Biochemist: How does a nanobody grip a surface where greasy side chains lie among glutamates and arginines? It has to cover the nonpolar patches without stranding charges away from water. That is the problem at this site on a DUF6841 domain-containing protein.

The target sequence is: MDPSTESFDADDVQTFLTTYGVALSTGDLDTIGESYAFPALVVGSTGSVLLADPEDVRESTTETARGFRERGLVGVVAHLEDVEEVGDALVWARVRWSYRDEYANEQEAQEVRYLLRRARDTFEVCVAAPVTP

The starting nanobody, numbered sequentially along its chain, is: EVQLVESGGGLVQAGESLRLSCAASGSLSSSYGVGWYRQPPGKQREGVAAIYWLELLLYAESVKGRFAISKANAKNTVYLQMNSLRPEDTAVYYCKVGQSGRDYWGQGTQVTVSS

The predicted pose of the binder on its target:
């Protein structure tokens, strides 16, 4: 088995994540809402949250964007650390988000694991699981 | 519809610690943001620490490394552990919860740090 060449989506996953990061940093709620497969599940250390529709994501995104503005964070950069295919349609992705100020200095970071489903020429989030701190 | 009650404030000396608590009248498991703000004497309210969705923690630069925010969903409570307090940390501290399209605020608790 050649793990480097069969059904590998890493570049496409990185493109999806980059688009999502820009949308988050600019408050593009339409793009954020289109990035999820509803219903979706956020599984955190303190419990799980069902995302039933785009409005659930919009509220969370708006509050996070406010927090970024309060802290002077203008860059949201995804570092794709691992990709694992699950059949033809699903991908596990481990992502380190880097949150940067206007000088491109990383001020905060966060690791999230995603279960993504391929949808047309992009992906949609089915499960998001924050890992840290 | 969600009521928030802060506690744990008081008068302390510089270098000491305090732990603030914010008790919510309902579940915090569906909140999209919980946090602490403060209003120093004669100044505008400013953000101190917050937990956003996906467990993202953001702190004001002035409190990084000294303050720690946490949330206990089983107790419907948000905490702010404040270590190495300084006189400039003197303020009324407010809890905020974002939920159901609204921001809910507590009444505030006074923290006074003397030299």
């Amino acid at each position: 088995m050649d793990p480097s060449t069969e059904s590998f989506d890493a570049d496409d996953v990185q493109t999806f994540l980059t688009t999502y990061g820009v949308a988050l940093s600019t408050g593009d709620l339409d793009t954020i809402g289109e990035s999820y497969a509803f219903p979706a599940l956020v599984v955190g250390s303190t419990g799980s949250v069902l995302l039933a529709d785009p409005e659930d994501v919009r509220e969370s995104t708006t509050e996070t964007a406010r927090g970024f503005r309060e802290r002077g964070l203008v860059g949201v950069v995804a570092h794709l650390e691992d990709v694992e295919e699950v059949g033809d349609a699903l991908v596990w992705a481990r992502v380190r988000w880097s949150y940067r100020d206007e000088y491109a200095n990383e001020q905060e970071a966060q690791e999230v694991r995603y279960l993504l489903r391929r949808a047309r020429d992009t992906f949609e989030v089915c499960v998001a699981a924050p890992v840290t701190p | 519809e969600v009521q928030l009650v802060e506690s744990g404030g008081g008068l302390v000396q510089a270098g000491e610690s305090l732990r603030l608590s914010c008790a919510a009248s309902g579940s915090l498991s569906s909140s999209y943001g919980v946090g602490w703000y403060r209003q120093p004497p004669g100044k505008q309210r400013e953000g101190v620490a917050a937990i956003y969705w996906l467990e993202l923690l953001l702190y004001a630069e002035s409190v990084k490394g000294r303050f720690a925010i946490s949330k206990a969903n089983a107790k419907n409570t948000v905490y702010l552990q404040m270590n190495s307090l300084r006189p400039e940390d003197t303020a009324v501290y407010y809890c905020k919860v974002g939920q159901s399209g609204r921001d809910y605020w507590g009444q505030g608790t006074q923290v006074t740090v003397s030299s």

Structural biologist: The site spans helices, strands and loops. All structures and binding effects here are computed, and would take experiments to confirm.

Biochemist: Take Leu58Arg, in the binder's CDR2. The leucine rests against target Gly67, Phe68, Arg71, Leu73 and Glu108. What happens?

Structural biologist: The mutant ranks far lower than the start, with no reliable bound arrangement. Arginine could in principle pair with target Glu108, but it probably loses the leucine's nonpolar fit while bringing positive charge near target Arg71.

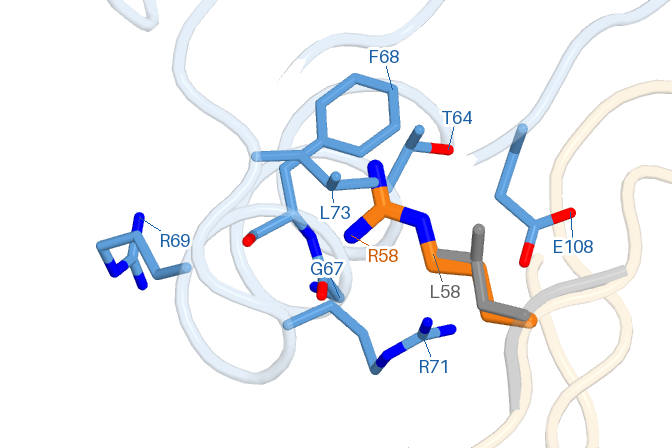
Leu58Arg overlaid on the earlier pose near target Phe68, Arg71, Leu73 and Glu108, with the old side chain gray, the new one orange and target residues blue. The close-ups each come from a single predicted structure, whose polar contacts are dashed; a bond that most other predictions lack is treated as absent in the text.

Biochemist: What about Tyr52Thr + Tyr59Glu? Binder Tyr52 lies along target Glu63, Thr64 and Gly67, while binder Tyr59 only grazes target Arg71 and Glu108.

Structural biologist: The pair is predicted to weaken binding, and its placement is uncertain. Threonine may cover less of the helix than the ring does, though either substitution could be responsible.

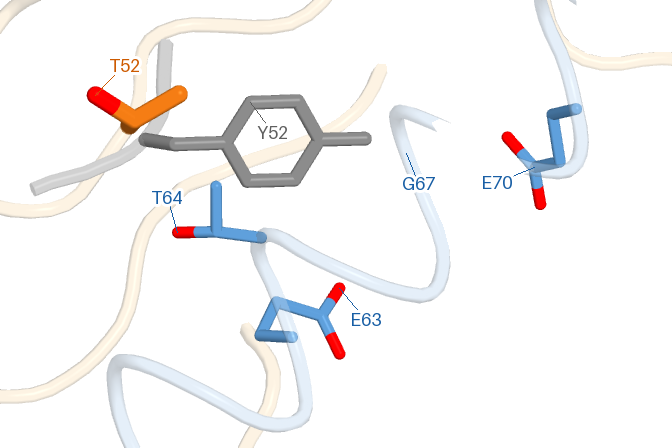
Tyr52Thr overlaid beside target Glu63, Thr64 and Gly67.

Biochemist: And Tyr32Ala + Tyr52Gly? That changes the same ring, plus a CDR1 tyrosine touching target Glu59, Ser60 and Glu63.

Structural biologist: It ranks far lower, and no dependable complex emerges. Removing both rings plausibly strips away much of the surface that meets the helix, but their shares cannot be separated.

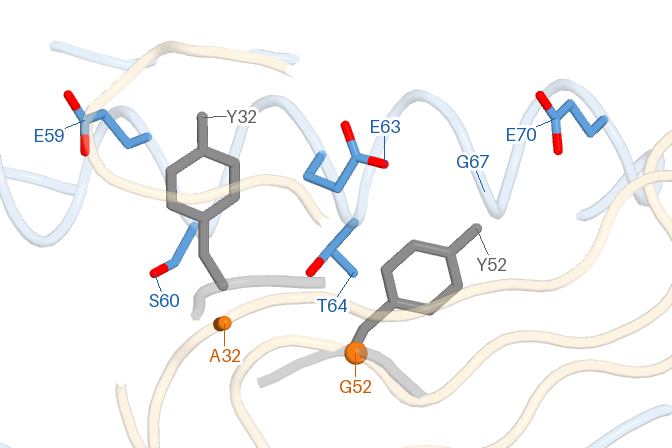
Tyr32Ala + Tyr52Gly overlaid near target Glu59, Glu63 and Gly67.

Biochemist: How does Trp53Phe + Glu55Gly fare? The tryptophan contacts target Tyr36, Val42, Leu51, Val57 and Ser60. The glutamate lies against target Gly44 and Pro130 and hydrogen-bonds to target Ser45.

Structural biologist: Predicted binding is much weaker, without a trustworthy pose. Glycine cannot make those side-chain hydrogen bonds and may loosen the loop, although this mutant alone cannot assign blame.

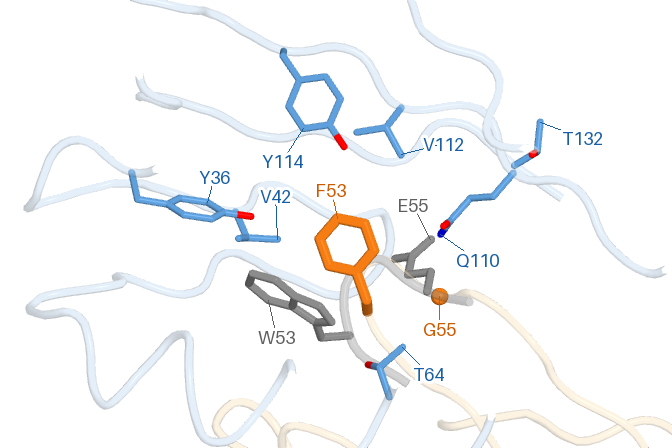
Trp53Phe + Glu55Gly overlaid near target Tyr36, Val42 and Thr132.

Biochemist: Consider Leu58Asn + Lys96Leu. The leucine occupies the patch around target Phe68, and the CDR3 lysine forms a salt bridge with target Glu63, close to target Arg66.

Structural biologist: This ranks far below the start, and its contacts are unresolved. Polar asparagine may suit that patch as poorly as arginine seems to, but giving up the salt bridge could also matter.

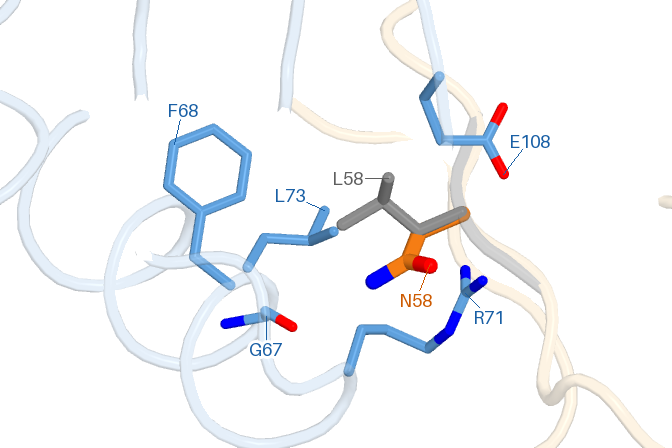
Leu58Asn overlaid among target Phe68, Arg71 and Leu73.

Biochemist: What does Trp53Phe do alone, where the tryptophan meets target Val42, Leu51 and their neighbors?

Structural biologist: It is predicted to strengthen binding greatly and becomes the best design so far. Phenylalanine keeps target Tyr36, Val42, Leu51 and Ser60, dropping Val57, so perhaps the smaller ring simply fits more comfortably. This also points to Glu55Gly as the harmful half of the earlier pair.

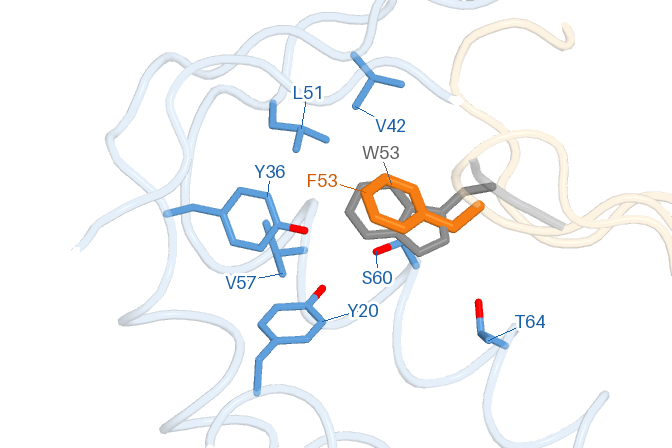
Trp53Phe among target Tyr36, Val42, Leu51 and Ser60.

Biochemist: Keeping that phenylalanine, what about Tyr52Asn + Gly101Arg? The tyrosine covers the helix around target Thr64, and the CDR3 glycine just brushes target Glu59.

Structural biologist: The mutant ranks much lower. Asparagine hydrogen-bonds to target Thr64, and arginine forms salt bridges with target Asp53 and Asp56. However, the nanobody shifts: its Phe53 leaves target Tyr36 and Leu51, and its Leu54 leaves target Val42. The new polar contacts apparently cannot repay the lost packing.

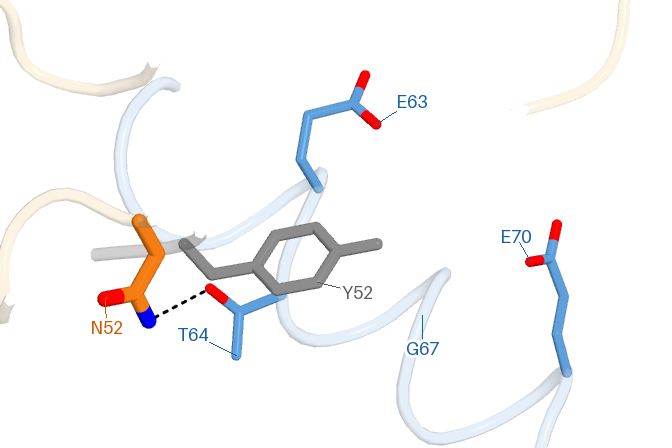
Tyr52Asn beside target Glu63, Thr64 and Gly67.

Biochemist: And Leu57Pro + Tyr59Met? The leucine skims target Glu108, and the tyrosine's backbone now hydrogen-bonds to target Arg71.

Structural biologist: A large loss of binding is predicted, with no settled pose. Proline restricts the backbone and removes an amide hydrogen, which could distort CDR2, though methionine may contribute too.

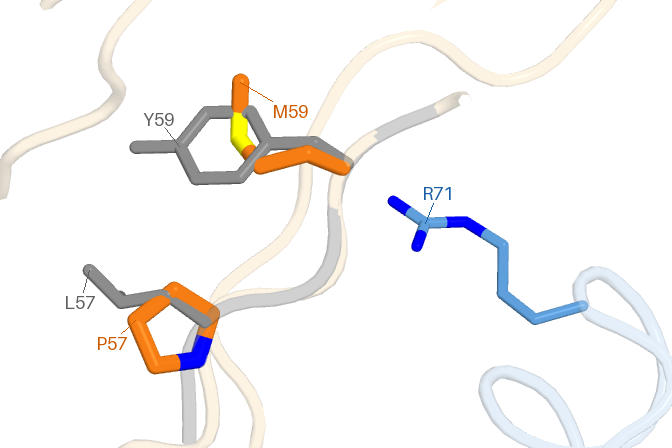
Leu57Pro + Tyr59Met overlaid near target Arg71.

Biochemist: In CDR1, what comes of Ser31Ala + Gly33Ser? The serine has no persistent partner, and the glycine hardly reaches target Glu63.

Structural biologist: This ranks higher, and both substitutions carry forward. Binder Ser33 now sits against target Glu63 and hydrogen-bonds to it, while the alanine makes no lasting contact. Elsewhere, binder Leu54 loses target Pro130, and binder Lys64 is no longer near the like charge of target Arg71. The new hydrogen bond is a plausible reason, but neither substitution is tested alone.

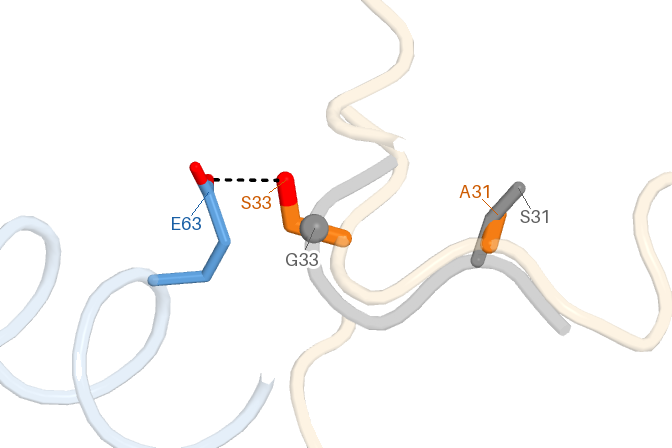
Ser31Ala + Gly33Ser with target Glu63.

Biochemist: Binder Gly98 also lightly touches target Glu63. What does Gly98Arg do?

Structural biologist: The ranking is essentially unchanged, so glycine stays. Arginine leans on target Glu63 but approaches positive target Arg66, and binder Tyr32 loses a hydrogen bond to target Glu59. Gains and costs may cancel.

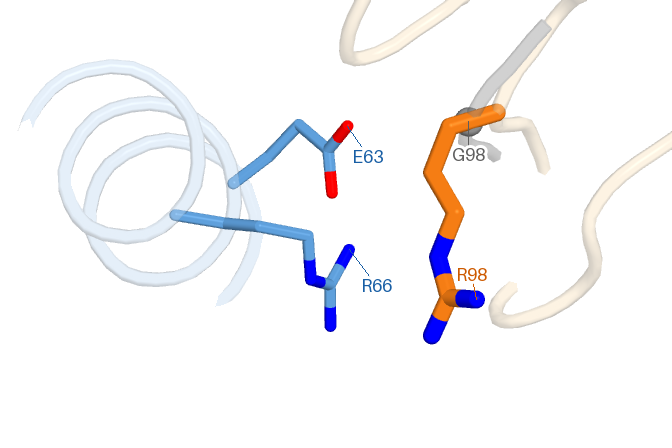
Gly98Arg near target Glu63 and Arg66.

Biochemist: What about Tyr52Arg, replacing the ring over target Glu63, Thr64 and Gly67?

Structural biologist: That is predicted to weaken binding sharply, leaving no credible placement. Glycine exposes a flat stretch of the target helix, which probably suits a ring better than a flexible charged chain, even with glutamate nearby.

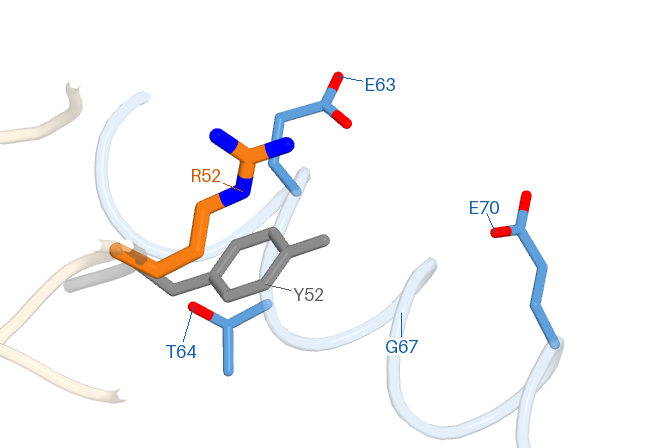
Tyr52Arg overlaid beside target Glu63, Gly67 and Glu70.

Biochemist: How about Tyr32Ser + Gly101Tyr? The tyrosine touches target Glu59, Ser60 and Glu63, hydrogen-bonding to the first, which the glycine only grazes.

Structural biologist: It ranks higher and becomes the best design so far. Serine retains contact with target Glu63. The new tyrosine lies against target Glu55 and Glu59 and hydrogen-bonds to both, while the backbone of binder Ser100 gains a bond to target Glu59. CDR3 seems to take over this part of the helix, possibly using room the smaller serine leaves.

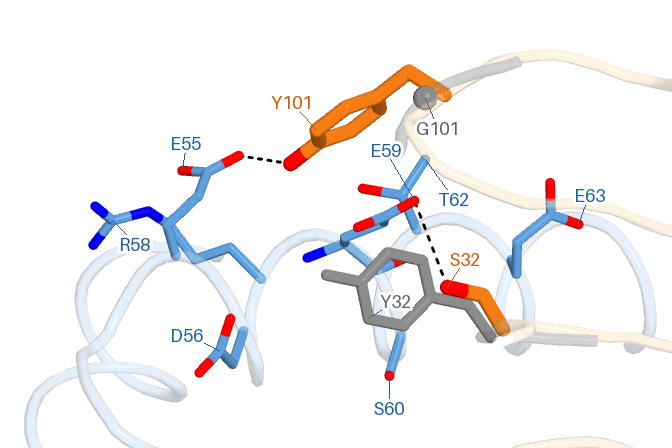
Tyr32Ser + Gly101Tyr along target Glu55, Glu59 and Glu63.

Biochemist: With that pair retained, what does Tyr52Gly do? The ring still covers target Glu63, Thr64 and Gly67.

Structural biologist: The mutant falls far down the ranking and has no convincing pose. This single substitution suggests that the ring's packing matters in itself, although extra loop flexibility could add to the cost.

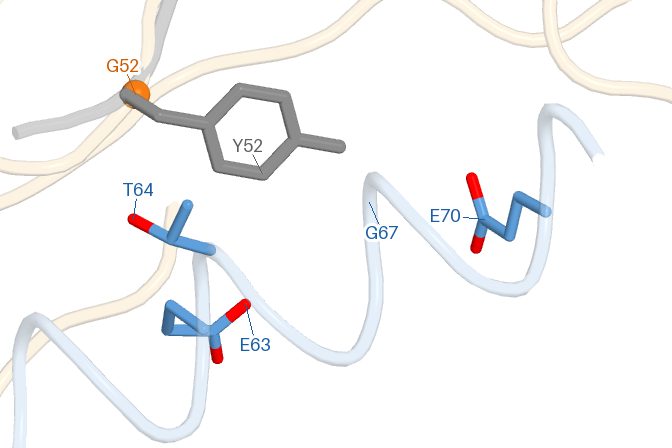
Tyr52Gly overlaid near target Glu63, Thr64 and Gly67.

Biochemist: And Lys96Met + Asp103Lys? The lysine now sits near target Arg66, while the aspartate forms a salt bridge with that arginine, close to target Glu63.

Structural biologist: Much weaker binding is predicted. Methionine finds no stable partner, and the new lysine puts positive charge beside target Arg66. Turning attraction into repulsion is a likely cause, though the two substitutions are not separated.

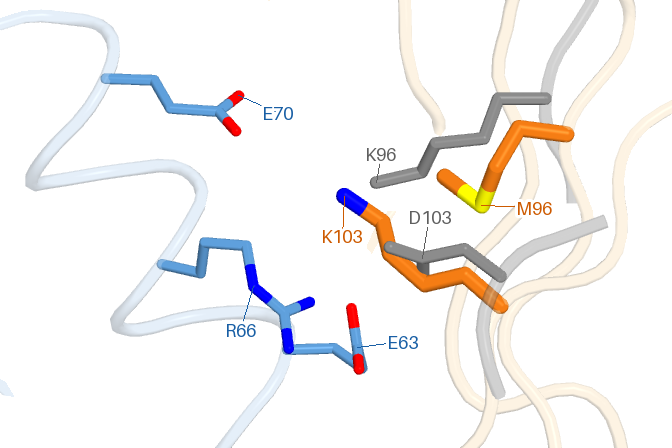
Lys96Met + Asp103Lys near target Glu63, Arg66 and Glu70.

Biochemist: Consider Phe53Tyr + Tyr59Leu. The phenylalanine contacts target Val42, Leu51 and Ser60, and the tyrosine's backbone bonds to target Arg71.

Structural biologist: It ranks about level and is not adopted. Binder Tyr53 keeps the packing and adds a hydrogen bond to target Tyr36, leucine preserves the backbone bond, and binder Leu54 regains target Pro130. The added bond may only repay the cost of taking a hydroxyl out of water.

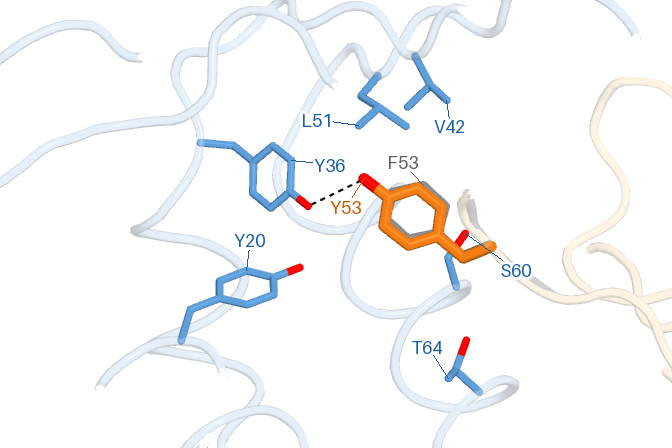
Phe53Tyr among target Tyr36, Val42 and Leu51.

Biochemist: What about Phe53Asp + Leu57Ile, changing that same ring by target Val42 and the leucine that skims target Glu108?

Structural biologist: This ranks far lower, with no dependable structure for the complex. Burying a carboxylate among nonpolar side chains is the likelier problem, though isoleucine cannot be cleared.

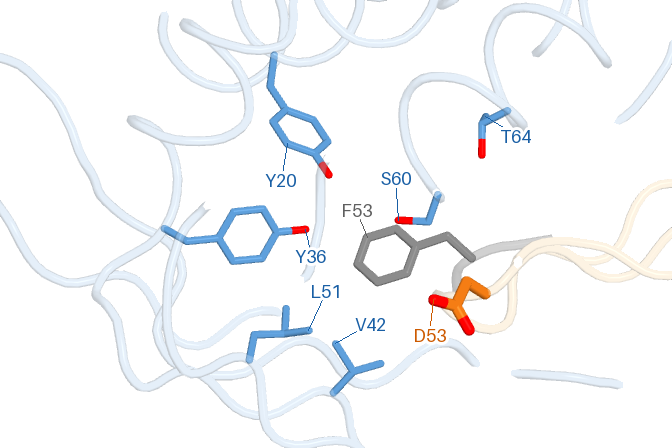
Phe53Asp with target Tyr36, Val42 and Leu51.

Biochemist: And Ala50Phe + Leu54Lys? The alanine brushes target Arg71. The leucine rests on target Val42 and Val112, its backbone bonded to target Gln110.

Structural biologist: The pair is predicted to weaken binding greatly, and its contacts cannot be read reliably. Lysine may be a poor partner for the valines, phenylalanine may crowd its neighbors, or both.

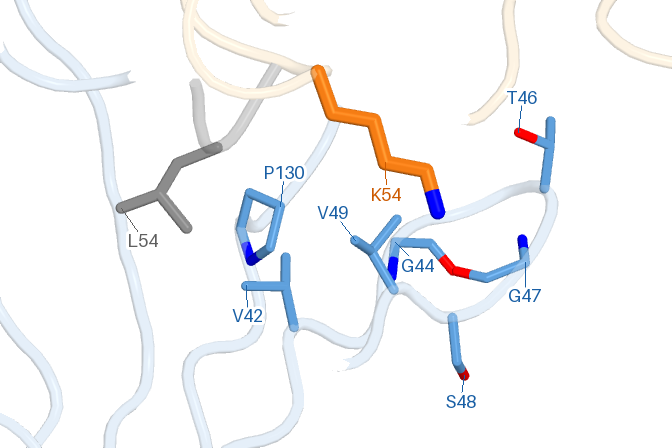
Leu54Lys overlaid near target Val42, Val49 and Pro130.

Biochemist: What happens with Leu57Glu + Ser100His? The leucine scarcely meets target Glu108, and the serine's backbone bonds to target Glu59.

Structural biologist: Predicted binding is about the same, so neither is kept. Glutamate remains at the fringe and histidine preserves the backbone bond, suggesting that these side chains matter little.

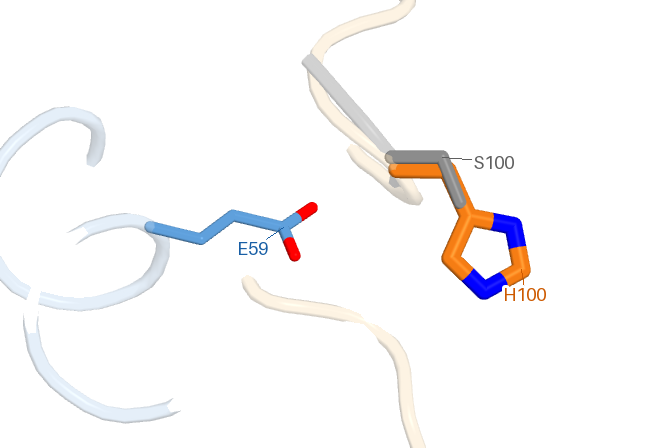
Ser100His beside target Glu59.

Biochemist: Which design comes out best overall?

Structural biologist: The one carrying Ser31Ala + Tyr32Ser + Gly33Ser + Trp53Phe + Gly101Tyr. It ranks far higher than the start, with a confidently predicted interface.

Its sequence is: EVQLVESGGGLVQAGESLRLSCAASGSLSSASSVGWYRQPPGKQREGVAAIYFLELLLYAESVKGRFAISKANAKNTVYLQMNSLRPEDTAVYYCKVGQSYRDYWGQGTQVTVSS

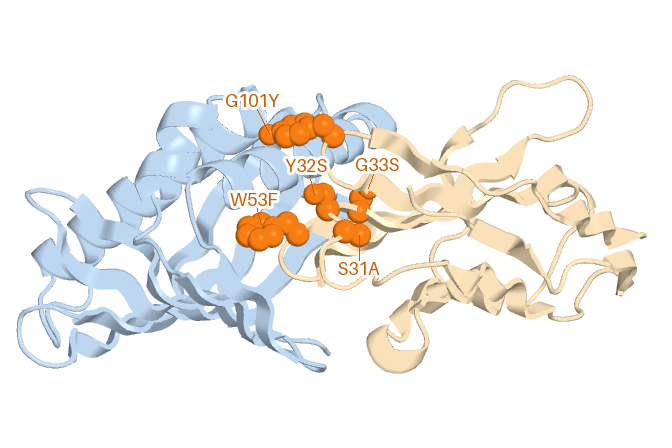
The whole final complex, with the target pale blue, the binder pale orange and side chains that differ from the start as orange spheres.

Biochemist: So what does this target want from a binder?

Structural biologist: The predictions favor a largely nonpolar CDR2: binder Tyr52 against the helix, phenylalanine or probably tyrosine rather than tryptophan at 53, Leu54 on the target's valines, and Leu58 beside target Phe68. Binder Leu56 also touches that phenylalanine but is untested.

Around this core, they favor matched polar groups: binder Glu55 bonding to target Ser45 and Thr132, binder Asp103 opposite target Arg66, and binder Ser33 at target Glu63. Binder Tyr101, together with a small residue at 32, covers the acidic stretch around target Glu59. Several of these preferences rest on paired substitutions.

Binder positions 57, 59 and 100 look more tolerant, provided the backbone keeps its shape. The predictions argue against removing the ring at 52, putting charge into the nonpolar core, introducing glycine at 55 or proline at 57, and trading the salt bridge to target Arg66 for a like charge.